The target is a bacterial copper-sensing transcriptional repressor of the CsoR family.

Target sequence: MRFTKEIDRLKRVEGQARGVIRMMEDERYCVDILQQISAMEAALRATRTRVLAIHAQACVAEAIESGDKEAQRVKFAELAELFGKMGH

Starting minibinder sequence: SSLKERAERVKERVEEIMEEAPDDEELQRFGDIALRLANVLISAVKDGDKELARALESLLRAVGNFVEANSGGDENRLRLAEAFQLLADLARQV

Modelled complex:
Amino acid sequence: MRFTKEIDRLKRVEGQARGVIRMMEDERYCVDILQQISAMEAALRATRTRVLAIHAQACVAEAIESGDKEAQRVKFAELAELFGKMGH
Amino acid sequence: SSLKERAERVKERVEEIMEEAPDDEELQRFGDIALRLANVLISAVKDGDKELARALESLLRAVGNFVEANSGGDENRLRLAEAFQLLADLARQV
């Protein structure tokens, strides 16, 4: 399966989210809650980076292998837009 | 030096960065992307293909910005982001 590692990472984030809910229900110190949320954000960002890198690498390789310069130009513009949307 | 020669030197830099971070899987993938796009840039320089070069500049710049923003301060990822920006600057000059 193509995304086995990414699925496992996302399952861990799912568990972290349940933990944060419990911390909120227990009225834990907000700074501790924020630290856990920050950890989840970092994990999601790493997953997004990996998925995007995999996709872009495949798209670039396929466009080059086609030998079709117009197809390359179109695909590169599409990828530029995607990376621009995801840039933060 | 020629645009081709400058692009080749950036490729060498990307290869060095990748050799220094062999276990950073995402860096390896973006490095491979940079090398492949550099080869397309060299071809665009040879052919005078300004439309392809414009699309290349946009992609190289966007990926460079992304790698930088998602580097986590990692030195090798920052160096790779800079390599993307250098290639984008060269593509702009086609």
């Amino acid at each position: 399966m193509r995304f086995t590692k990414e699925i496992d990472r996302l399952k861990r984030v799912e568990g972290q989210a349940r933990g944060v809910i419990r911390m909120m229900e227990d009225e834990r110190y907000c700074v501790d809650i924020l630290q856990q949320i920050s950890a989840m954000e970092a994990a999601l960002r790493a997953t997004r980076t990996r998925v995007l890198a995999i996709h872009a690498q495949a798209c670039v390789a396929e466009a080059i292998e086609s030998g079709d310069k117009e197809a390359q130009r179109v695909k590169f513009a599409e990828l530029a837009e995607l990376f621009g949307k995801m840039g933060h | 030096s020629s645009l081709k020669e400058r692009a080749e030197r950036v490729k060498e830099r990307v290869e060095e960065i990748m050799e220094e971070a062999p276990d950073d899987e995402e860096l390896q993938r973006f490095g491979d992307i940079a090398l492949r796009l550099a080869n397309v840039l060299i071809s665009a320089v040879k052919d005078g293909d300004k439309e392809l070069a414009r699309a290349l500049e946009s992609l190289l710049r966007a990926v460079g910005n992304f790698v930088e923003a998602n580097s986590g301060g990692d030195e090798n990822r920052l160096r790779l982001a800079e390599a993307f920006q250098l290639l984008a600057d060269l593509a702009r000059q086609v």

All structures and outcomes here are computed rather than measured, with the effect of each mutation inferred from a prediction of the interface.

In the first trial, the E51->N variant is predicted to perform far worse against the target than the starting design. The binder's E51, on helix 3, only grazes target R73, and the shorter, uncharged asparagine keeps no steady contact. Elsewhere, binder E26 loses its packing on target T49, and binder R29 loses both its packing and its hydrogen bond with target Q57. A small change at the edge thus appears to loosen distant parts of the interface.

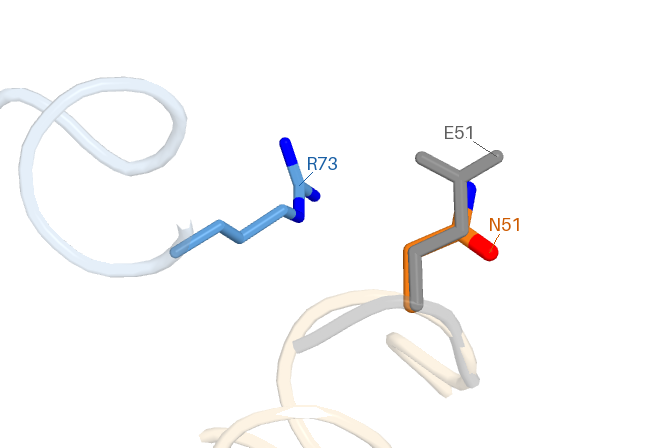
E51->N near target R73, with the old side chain in gray, the new one in orange and the target in blue. Only one of the repeated predictions is pictured each time, with dashes for its possible hydrogen bonds; the text goes by what most predictions agree on, which may be fewer bonds.

The F66->H variant's predicted affinity sinks far below that of the best design so far. On binder helix 3, F66 packs against target T49, L52, F83 and M86. Histidine still reaches T49 and F83, touches G87 and forms a hydrogen bond to T49, but it gives up L52 and M86. Binder S43 gains a hydrogen bond to target K69, while binder N70 loses one to target R48. The new polar contacts probably cannot replace a nonpolar ring in this largely hydrophobic patch.

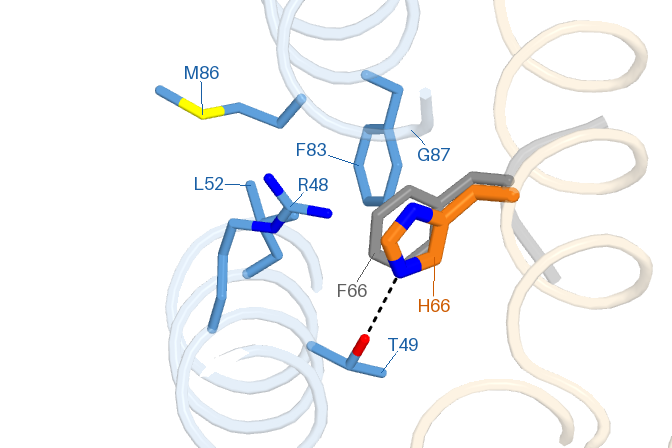
F66->H with target R48, T49, L52, F83, M86 and G87.

The predicted effect of S58->I on binding, judged against the best design so far, is a large reduction. Serine and isoleucine at this helix 3 position both just brush target A80, so the added bulk buys no real packing. Binder R29 also comes close to the like-charged target R50. The contacts do little to explain a loss this large.

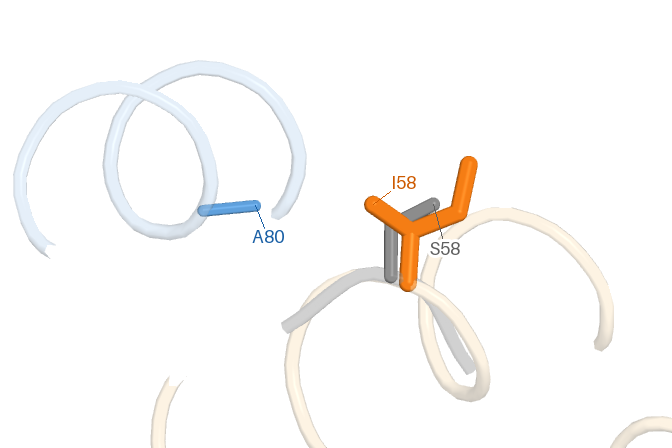
S58->I beside target A80.

Against the target, the E51->M variant is expected to perform on par with the best design so far. Methionine packs on target R73, which glutamate only skims. Because this neutral residue is tolerated where asparagine is not, a long, flexible side chain may matter more here than a negative charge. With no clear gain, the binder keeps E51.

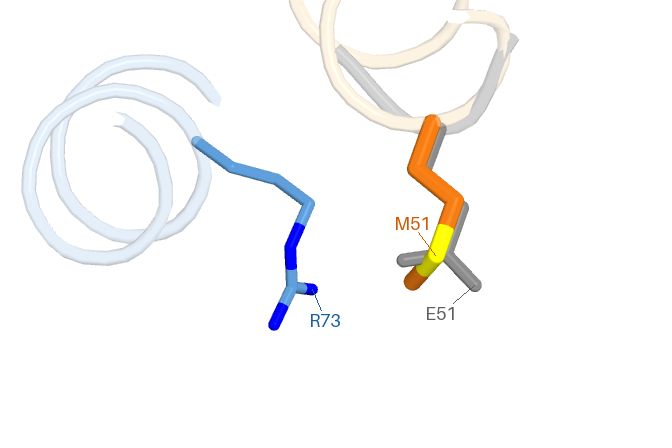
E51->M beside target R73.

The R29->E variant's computed affinity falls well short of the best design so far. R29, on binder helix 2, lies across target A53, I54 and Q57 and hydrogen-bonds to Q57. After the charge reversal, the binder docks differently, and E29 packs and forms a salt bridge with target R73 instead. Arginine probably helps hold the original pose through its long nonpolar stem and polar tip, and a salt bridge elsewhere does not compensate.

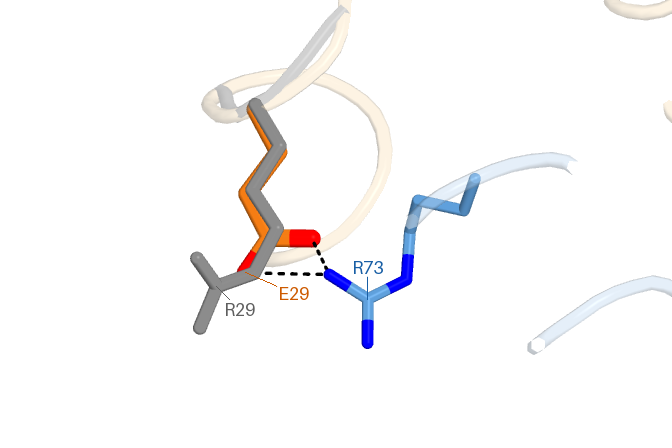
R29->E with target R73, the old binder laid onto the new pose.

For V63->A, the modelled effect on binding is neutral relative to the best design so far. V63, on binder helix 3, rests against target F83, whereas the smaller alanine meets target F76 in a different pose. The tie therefore compares two docking arrangements and does not show that valine is dispensable in the original one. V63 stays.

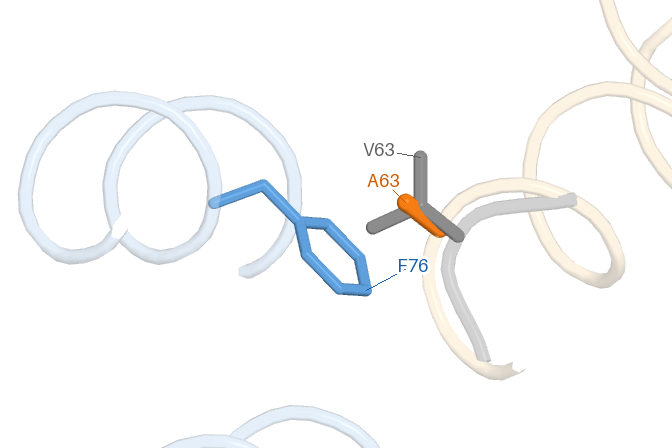
V63->A with target F76, the old binder laid onto the new pose.

The F30->W variant is predicted to perform much worse than the best design so far. F30, on binder helix 2, packs on target T49, A53 and F83, and tryptophan keeps A53 and F83 but loses T49. Binder L59 picks up target F83, while the salt bridge from binder E26 to target R50 disappears. The larger ring may fit this site poorly and displace its neighbours.

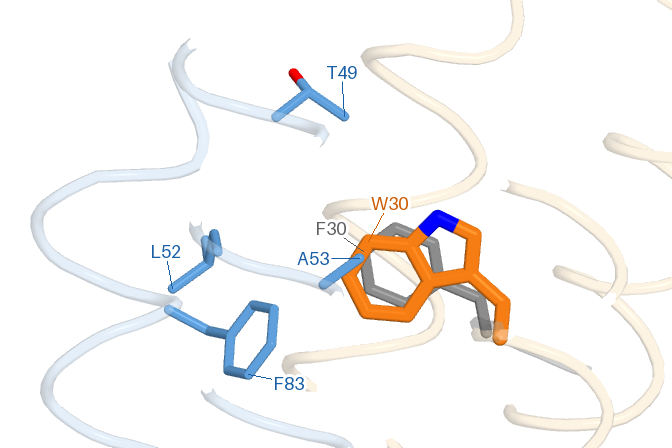
F30->W with target T49, L52, A53 and F83.

With L59->W, predicted affinity drops far below the best design so far. L59 sits in the middle of the binder's helix 3 face, against target F76, L79 and A80. Tryptophan retains these partners and adds target V60, and binder F66 gains target G87. A longer list of contacts need not mean a better fit, and the bulky ring probably crowds a space that leucine already fills.

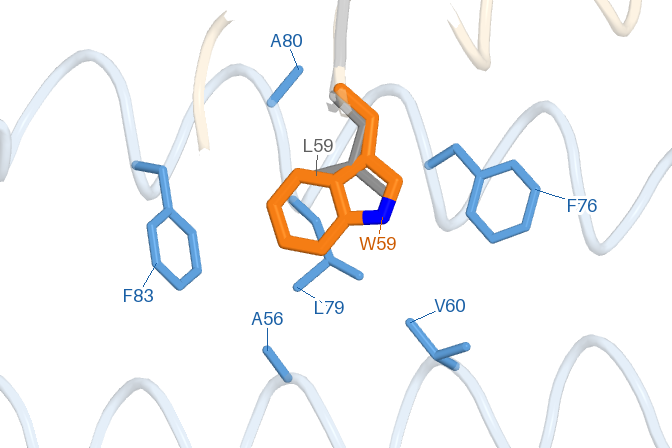
L59->W with target A56, V60, F76, L79, A80 and F83.

Judged against the best design so far, the computed effect of L37->H is a steep reduction in binding. Both side chains pack from binder helix 2 onto target V60 and F76, but histidine brings polar nitrogens to a nonpolar surface, where shedding water is likely costly. Smaller shifts follow: binder R36 reaches target I64, binder R29 nears target R50, and binder E26 slips off target T49.

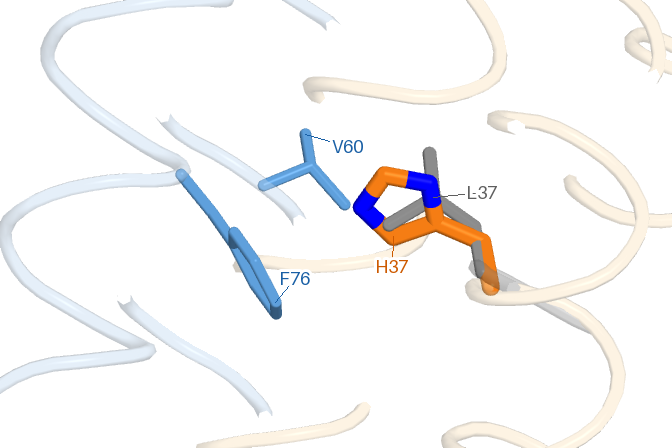
L37->H against target V60 and F76.

Against the target, the V63->R variant is expected to fare far worse than the best design so far. The binder's valine packs on target F83, but with arginine the prediction settles on no reliable arrangement, so no new contacts can be read. A long, charged side chain is plausibly much harder to accommodate in this hydrophobic region than valine or alanine.

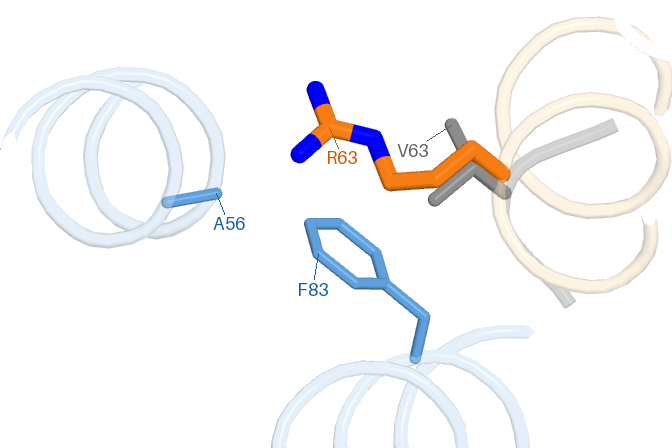
V63->R with target A56 and F83.

The E51->H variant's predicted affinity slips below that of the best design so far, though less severely than with asparagine. Like glutamate, histidine makes only glancing contact with target R73. Binder R36 gains packing on target I64, and binder R29 approaches target R50. The variants at position 51 together suggest a preference for long, flexible side chains, although such faint contacts leave the reason uncertain.

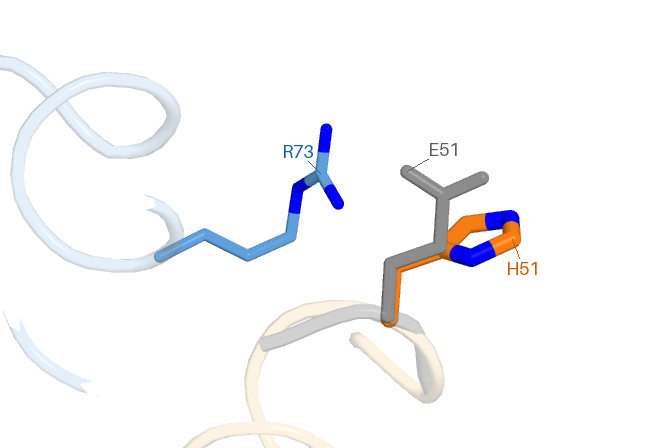
E51->H beside target R73.

The effect of I33->F on binding is predicted to be neutral compared with the best design so far. I33, on binder helix 2, packs on target A56 and Q57, and phenylalanine extends this to V60. In exchange, binder R36 loses target V60 and binder D32 loses its hydrogen bond to target Q57. Binder R29 adds a backbone hydrogen bond with that glutamine and moves near target R50. The gains and losses seem to cancel, and I33 is retained.

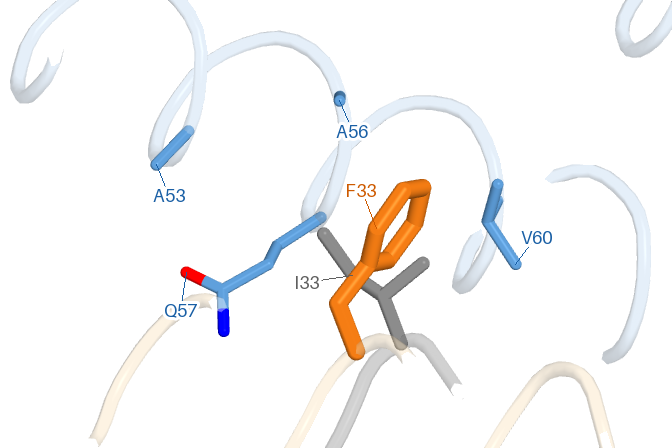
I33->F with target A53, A56, Q57 and V60.

The S58->V variant performs far worse in the prediction than the best design so far. Valine makes no more than the binder serine's slight contact with target A80. Meanwhile, binder E26 loses its packing on target T49, and binder N70 its hydrogen bond to target R48. Valine and isoleucine both branch close to the backbone, so this shape may sit awkwardly at this point in helix 3.

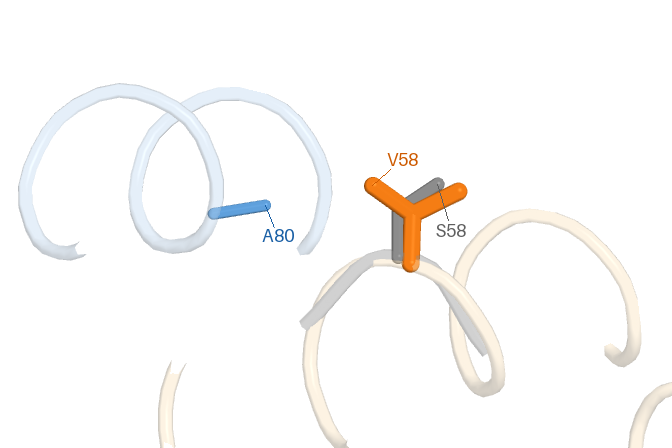
S58->V beside target A80.

The N65->S variant's modelled affinity lands far below the best design so far. Neither side chain at this helix 3 position contacts the target steadily, yet the neighbouring binder F66 loses its packing on target M86. N65 may help position that ring, but the contacts leave the size of the drop largely unexplained.

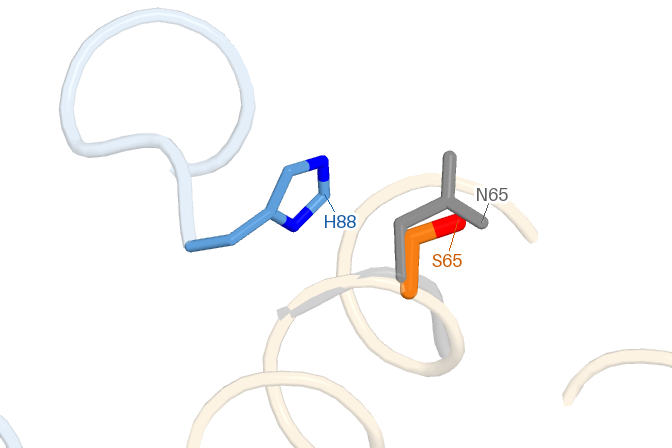
N65->S with target H88.

The predicted effect of R77->W, judged against the best design so far, is an improvement in binding. R77, on binder helix 4, has no steady target contact, while tryptophan lightly touches target T49. Binder R29 sits near target R50, but this occurs in worse and neutral variants too. So light a touch hardly explains the gain. Removing a positive charge may help near a target region rich in arginine, or the ring may cover the interface's edge. W77 is carried forward.

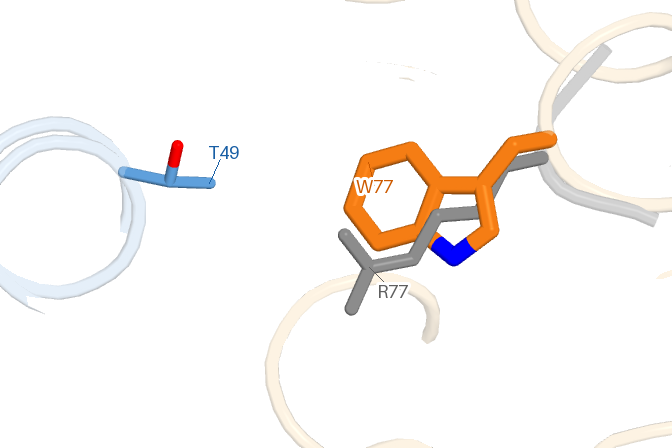
R77->W near target T49.

Against the target, the E26->W variant is predicted to perform far worse than the best design so far, which now contains W77. E26, on binder helix 2, packs on target T49 and R50 and forms a salt bridge with R50. Tryptophan packs on target R50 and I54, giving up T49 and the salt bridge. Binder F30 gains contact with target T49, and binder E51 with target R73, without rescuing the design. The large ring may be a poor fit here.

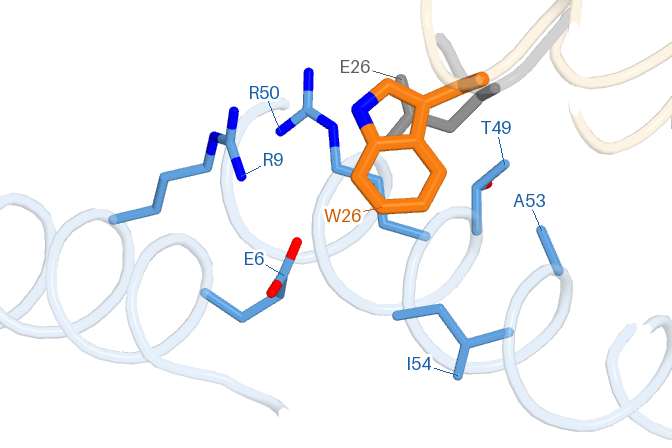
E26->W with target E6, R9, T49, R50, A53 and I54.

The E26->V variant's predicted affinity rises above that of the best design so far. Valine packs on target R50 and, like tryptophan, gives up the salt bridge and target T49. This time binder W77 packs properly on T49. Losing the salt bridge therefore cannot alone explain the tryptophan result. Size seems the likelier distinction, with compact valine resting on the arginine while perhaps leaving room for W77. V26 is carried forward.

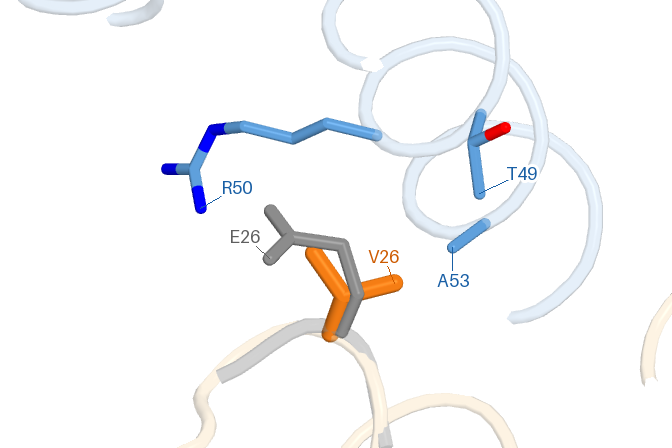
E26->V with target T49, R50 and A53.

The best design overall is E26->V/R77->W, which is predicted to bind far better than the start, with a confidently modelled interface.

Final sequence: SSLKERAERVKERVEEIMEEAPDDEVLQRFGDIALRLANVLISAVKDGDKELARALESLLRAVGNFVEANSGGDENWLRLAEAFQLLADLARQV

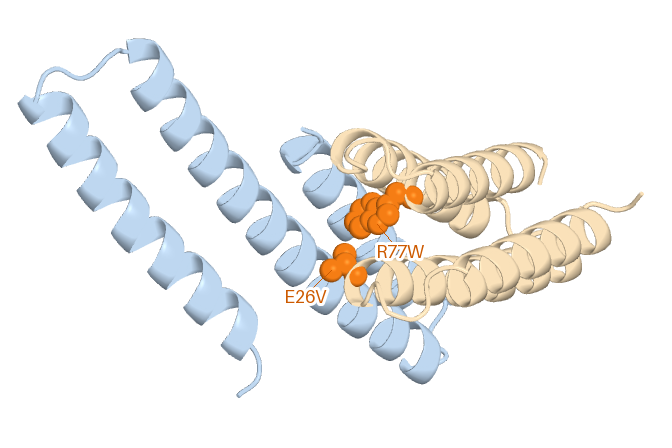
The final complex, with the target in pale blue, the binder in pale orange and the side chains of E26->V/R77->W as orange spheres.

For this target, the predictions favor a closely fitted hydrophobic core on binder helices 2 and 3. Binder F30, V63 and F66 cover target F83, with F66 also reaching target T49, L52 and M86. Binder L37, V40, L52, L56 and L59 gather around target F76, and binder I33 lies on target A56 and Q57. Keep these side chains nonpolar and near their present size. Phenylalanine is tolerated at binder position 33, but avoid tryptophan at 30 or 59, histidine at 37 or 66, and arginine at 63.

Around this core, the predictions favor keeping binder R29, which joins binder D32 in hydrogen bonding to target Q57. The final model also has salt bridges from binder E25 to target K5 and R50 and from binder E51 to target R73, plus a hydrogen bond from binder N70 to target R45. Binder position 51 appears to need a long, flexible side chain, either glutamate or methionine. Avoid glutamate at 29, branched residues at 58 and serine at 65, even though the last two positions have little or no target contact.

The predicted gains come from the rim around target T49 and R50. There the target favors tryptophan at binder position 77 and, alongside it, a compact valine at position 26, where a bulky ring is best avoided.